Mutations in a nanobody designed against GreA

The target was transcription elongation factor GreA from the Terrabacteria group.

Target sequence: MDSDEVSIGKTVTFVELPDGDEEEYTIVGSAEADPFSGKISNDSPIAQALIGKVKGDEVTITTPGGDMLVKIVRVEQA

Starting nanobody, numbered sequentially rather than by an antibody scheme: QVQLQESGGGLVQAGGSLRLSCAASGRTVSNYPVGWFRQAPGKEREFVATIVAVIDATYYTDSVKGRFTISRDNAKNTVYLQMNSLKPDDTAVYYCAASRRLLVNFDDPESYDYWGQGTQVTVSS

Predicted complex (target, then binder):
């Protein structure tokens, strides 16, 4: 059992390294996505990079805007 | 910090085209939302277009869909607004705006933290 892993139904807090602010997003299915309220689709580039990762991981997110390095600070059941 | 500089404005006849550029300096903004807003004399600033990289999305106000295209050049840290089939109603000062957060309410100016000084677009009939 792995309750700390990023997946649908989790709220993930991360920071862009080296000096970004904390940002918090909830990963949801495509029909429930609402970036305005912090709910990102599991299909989005950001969610795709984070799924399967755990607190403390440094993750490279690849988007059309380029790569960004983030560190997962917290993973919580939504 | 982020500094934004617009360029590419000018006078054009109706039906013509212009390409606006928004060059960012200081911090790289390629993964952060960048939008274009415009303001005609005596009117409120209105949303035109936004590009949001982390969800791979672009948004446009209805009146410009099919005529305007927002894009980016990551190597130059620059966002573009290609404006085709221009109409007199497109006449305004166009502002580039960027957010410090990866996601924004794309059509709300208060969701953006950095603003350029604006570039004038005038479309004559």

All structures and outcomes here are a structural model's predictions, plausible but unverified by experiment.

The first mutation, A53W, replaced a CDR2 alanine that grazed target P45, T63, P64 and G65. Relative to the running best, then the starting design, it was predicted to disfavor complex formation. The variant could not be placed reliably on the target, perhaps because the rigid indole had no room beside that loop.

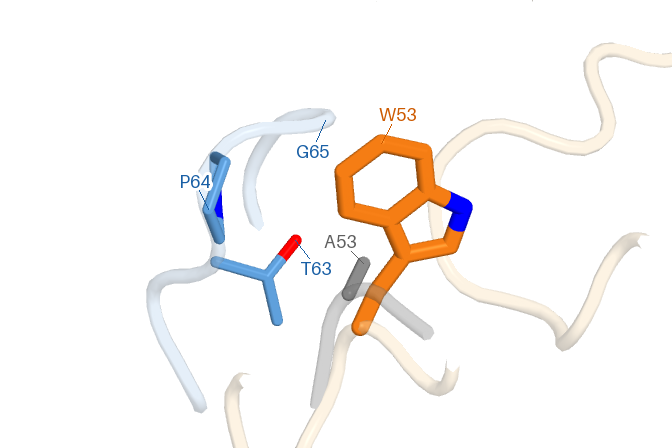
A53W beside target T63, P64 and G65, with the old side chain gray, the new one orange and target residues blue. The close-ups each come from a single predicted structure, whose polar contacts are dashed; only those that persist from model to model count as bonds in the text.

Y32F removed the hydroxyl from a CDR1 tyrosine that hydrogen-bonded to target E16. The modelled grip neither tightened nor loosened. Phenylalanine only brushed target E16 and E23, and some CDR2 contacts disappeared, suggesting that neither these nor the hydrogen bond was essential.

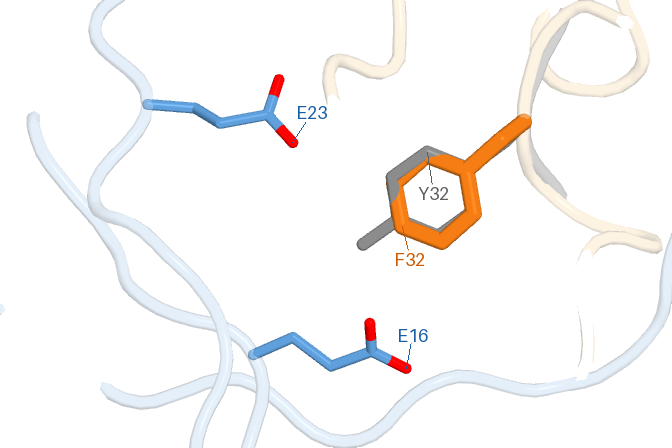
Y32F beside target E16 and E23.

I55N put an amide in place of a CDR2 isoleucine that rested on target P35 and S44. Predicted affinity fell relative to the running best. No dependable binding pose emerged, though a polar group may have been costly to bury beside the proline.

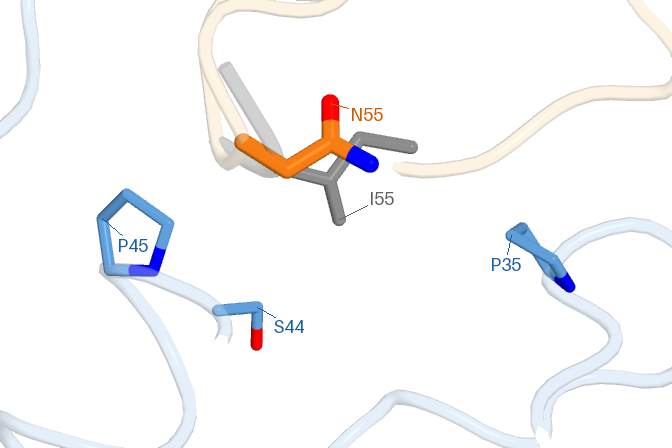
I55N laid onto the earlier design's pose, with target P35, S44 and P45.

L102A shortened a CDR3 leucine that lay against target F14, E23 and M68 and made a backbone hydrogen bond to E23. The prediction was no change in binding. Alanine kept that bond and the M68 contact. CDR1 lost contacts with target G65 and G66 but gained others with E16 and D19, while binder I55 reached target F36, possibly evening the balance.

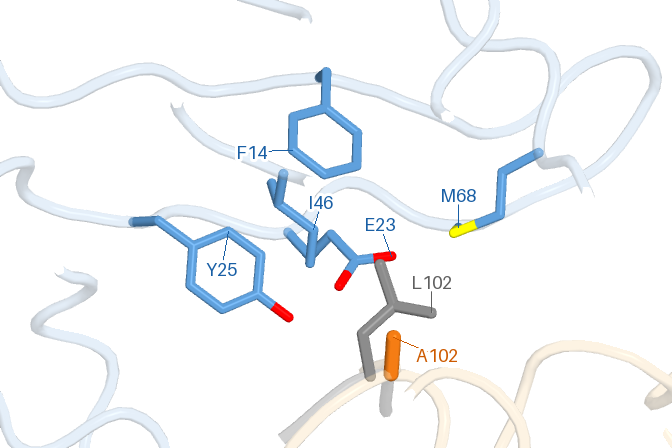
L102A among target F14, E23, Y25, I46 and M68.

Y32R placed a positive charge where the binder's tyrosine had hydrogen-bonded to target E16. In the model, complex formation seemed unaffected. Arginine formed salt bridges with target E16 and E23, but the cost of desolvating the charges, or lost contacts with target S44, I46 and G65, may have cancelled the benefit.

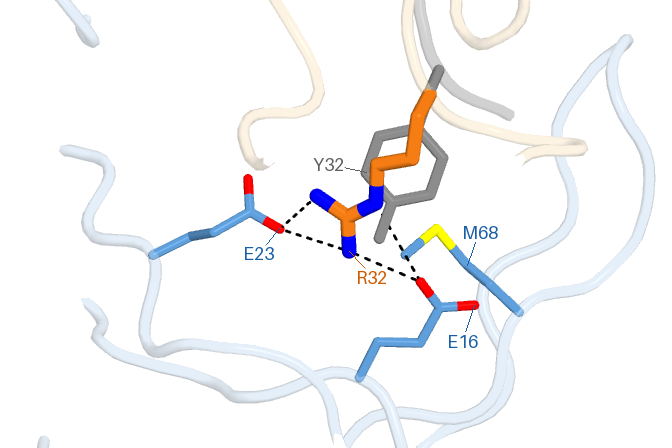
Y32R beside target E16, E23 and M68.

A53L enlarged the binder alanine that skimmed target P45 and the T63 to G65 loop. The computed grip was neither tighter nor looser. Leucine settled against target G65 with a hydrogen bond between their backbones, while binder V54 lost its bond to target I46. A flexible aliphatic chain apparently fitted where tryptophan had not.

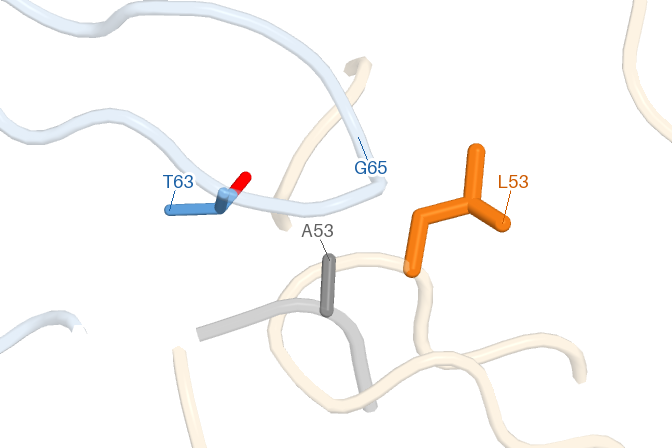
A53L beside target T63 and G65.

S30G removed a CDR1 side chain that touched target G65 and hydrogen-bonded to its backbone. Predicted affinity stayed level. Glycine kept only a glancing contact, so the serine's bond probably contributed little.

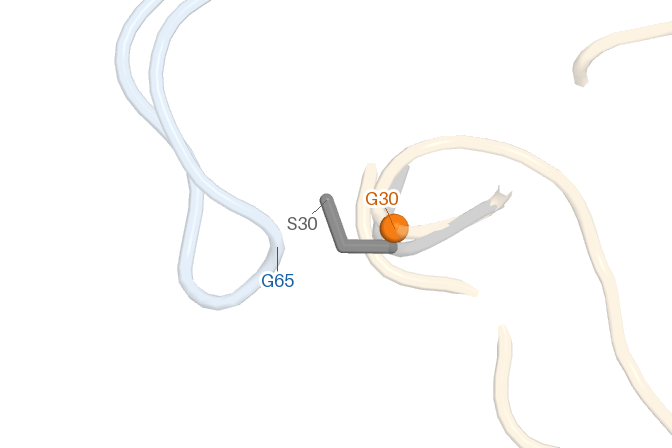
S30G beside target G65.

L102F introduced a ring where the binder's leucine met target F14, E23 and M68. No change in binding was predicted. Phenylalanine kept those contacts and the backbone bond to E23, and also reached target E16. Since alanine had done about as well, side-chain size seemed to matter little here.

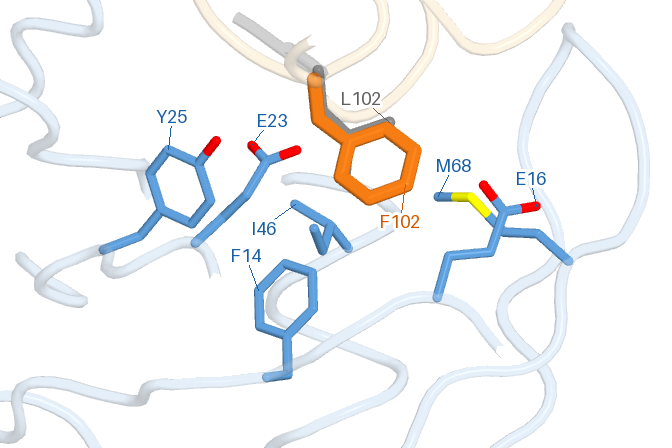
L102F among target F14, E16, E23 and M68.

Y32N exchanged the binder tyrosine bonded to target E16 for a shorter polar residue. The mutation appeared to leave modelled complex formation unaffected. Asparagine made no lasting contact with the target, further suggesting that the interface did not depend on this position.

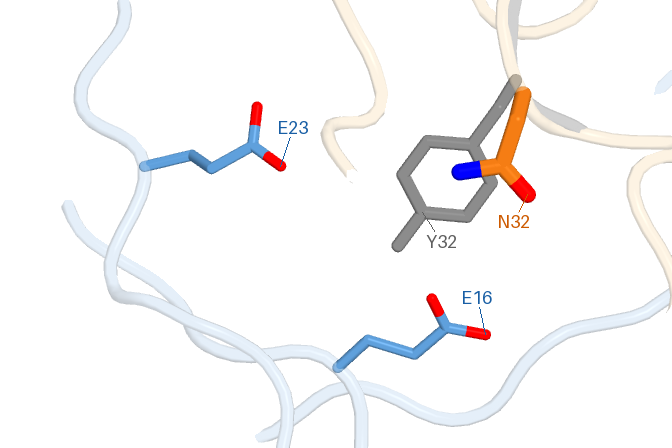
Y32N with target E16 and E23.

N31F replaced a CDR1 asparagine that hydrogen-bonded to target T63 and the G66 backbone and leaned on G65 and M68. The predicted grip neither tightened nor loosened. Phenylalanine lay against target E16 and M68, and binder R72 gained a hydrogen bond to the backbone of target P64. Together these may have made up for the lost bonds.

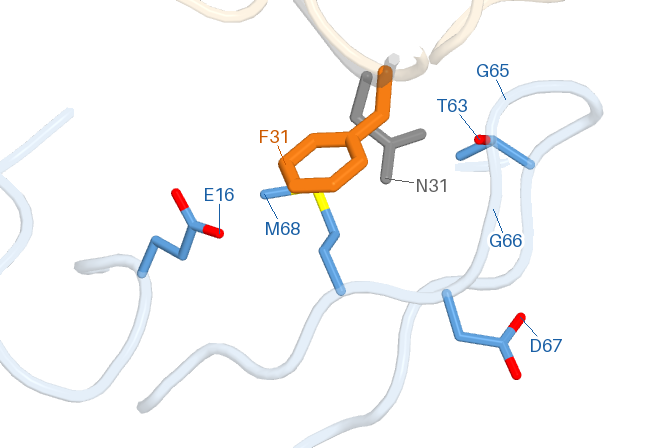
N31F among target E16, T63, G65, G66 and M68.

N105T altered a CDR3 asparagine that sat against target F36. Computed affinity stayed level, leaving the starting design as the running best. Threonine had no persistent target contact, which implied that the original one was worth little.

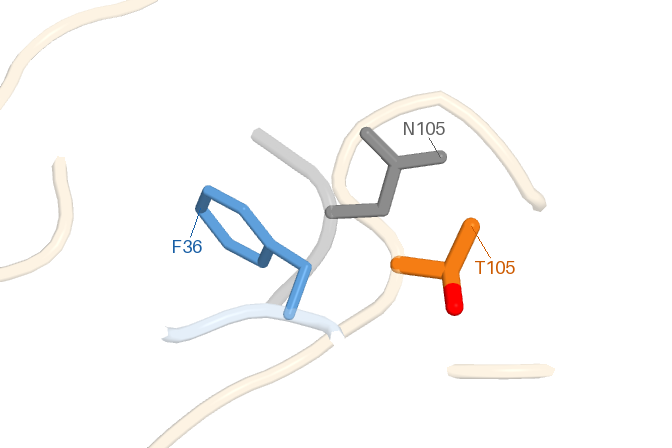
N105T with target F36.

F106Y added a hydroxyl to a CDR3 phenylalanine that had no stable contact with the target. The result was a better predicted binder, which became the running best. Tyrosine rested against target F36, although binder V54 and I55 lost contacts with target I46, P35 and S44. The new aromatic packing may have outweighed those losses, but no hydrogen bond to the target explained the hydroxyl's role.

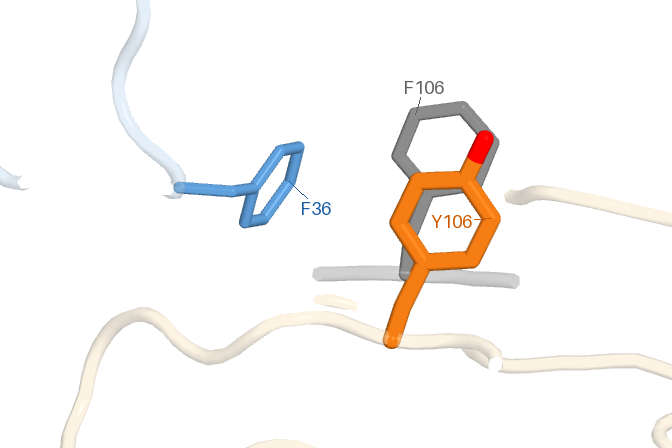
F106Y beside target F36.

N31Q, made on the F106Y design, lengthened the binder amide that engaged target T63, G65, G66 and M68. Relative to the running best, it was predicted to disfavor complex formation. Glutamine touched target G66 and bonded to the D67 backbone but lost the original hydrogen bonds and the M68 contact. The extra methylene probably moved the amide out of register without supplying phenylalanine's compensating packing.

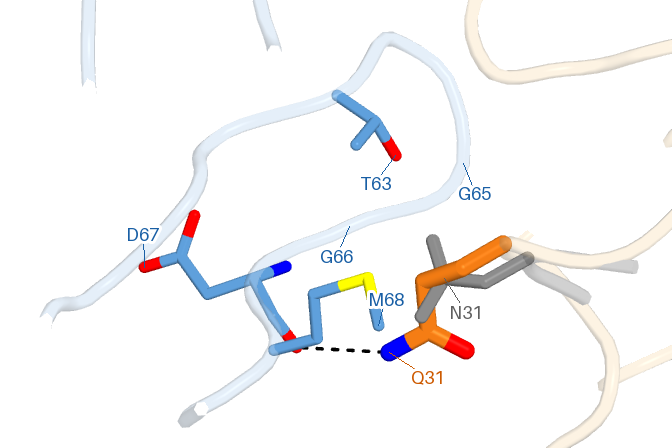
N31Q among target T63, G65, G66, D67 and M68.

A53Y put a phenol ring on the binder alanine that lightly touched target T63, P64 and G65. The modelled grip loosened greatly. As with tryptophan, no reliable pose was found. Given that leucine had been tolerated, the likely trouble was rigid aromatic bulk beside this loop.

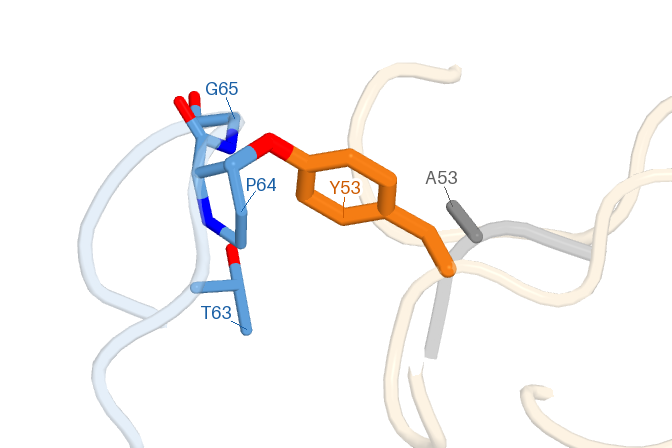
A53Y beside target T63, P64 and G65.

N31S shortened the binder asparagine that bonded to target T63 and G66 and touched G65 and M68. Predicted affinity fell relative to the running best. Serine retained the T63 bond and the M68 contact but lost G65 and G66. It seemed too short to span the loop and too small to compensate through packing.

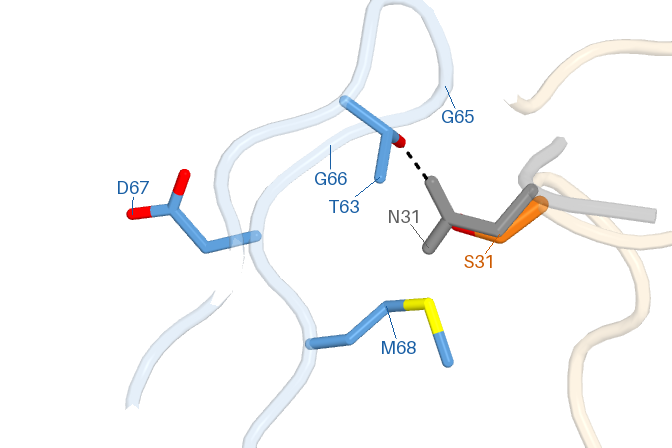
N31S among target T63, G65, G66, D67 and M68.

L103F enlarged a CDR3 leucine that nestled against target Y25, P35 and F36 and made a backbone hydrogen bond to Y25. The model indicated a better binder, and the mutation joined F106Y in the running best. Phenylalanine kept those packing partners and extended to target I46. Fuller coverage of this hydrophobic patch probably outweighed losing both the backbone bond and the contact between binder Y106 and target F36.

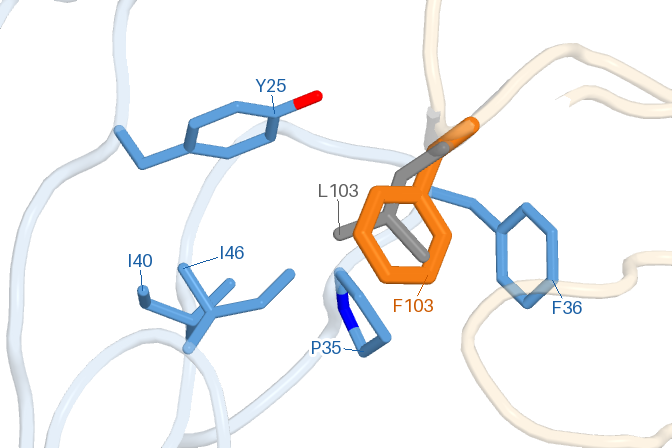
L103F among target Y25, P35, F36, I40 and I46.

V104P replaced a CDR3 valine that only grazed target F36. Relative to the running best, it was predicted to favor complex formation, and it was kept. Proline touched F36 just as lightly, but binder Y106 regained its contact there and binder N31 gained a hydrogen bond to the backbone of target D67. Proline restricts the backbone, so it may have acted indirectly by holding CDR3 in a suitable shape.

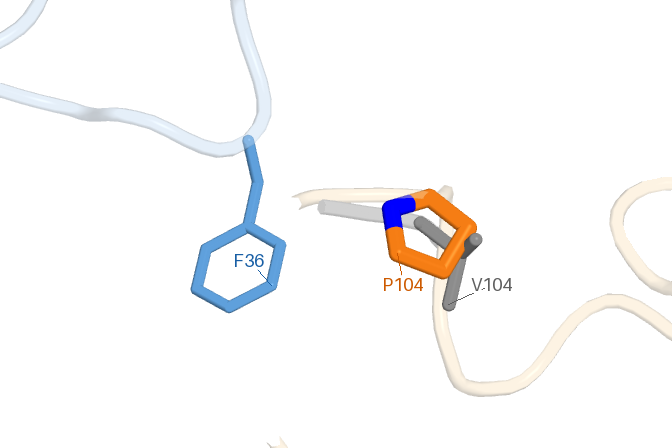
V104P beside target F36.

The best design overall carried L103F, V104P and F106Y. It was predicted to bind far better than the starting design, with moderate confidence in the modelled interface.

Final sequence: QVQLQESGGGLVQAGGSLRLSCAASGRTVSNYPVGWFRQAPGKEREFVATIVAVIDATYYTDSVKGRFTISRDNAKNTVYLQMNSLKPDDTAVYYCAASRRLFPNYDDPESYDYWGQGTQVTVSS

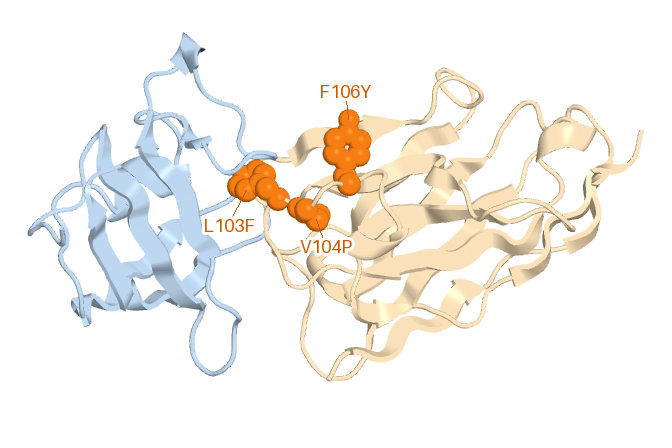
The whole final complex, with the target pale blue, the binder pale orange and the side chains that differ from the start as orange spheres.

The predictions favored a binder whose CDR3 covered the target's hydrophobic patch of Y25, P35, F36 and I46, with phenylalanine at 103, tyrosine at 106 and a possibly stiffening proline at 104. At binder position 31 they favored asparagine, bonded to the target's T63 to D67 stretch, over glutamine or serine, although phenylalanine was tolerated in the starting design. Binder R27 and R100 formed salt bridges with target D19 and D21 in the final model, but their contribution was not tested.

The mutations tried at binder positions 30, 32, 102 and 105 made little predicted difference, even when they added salt bridges or packing. The predictions argued against large aromatic rings at binder position 53, where alanine or leucine fitted, and against exchanging the hydrophobic I55 for asparagine.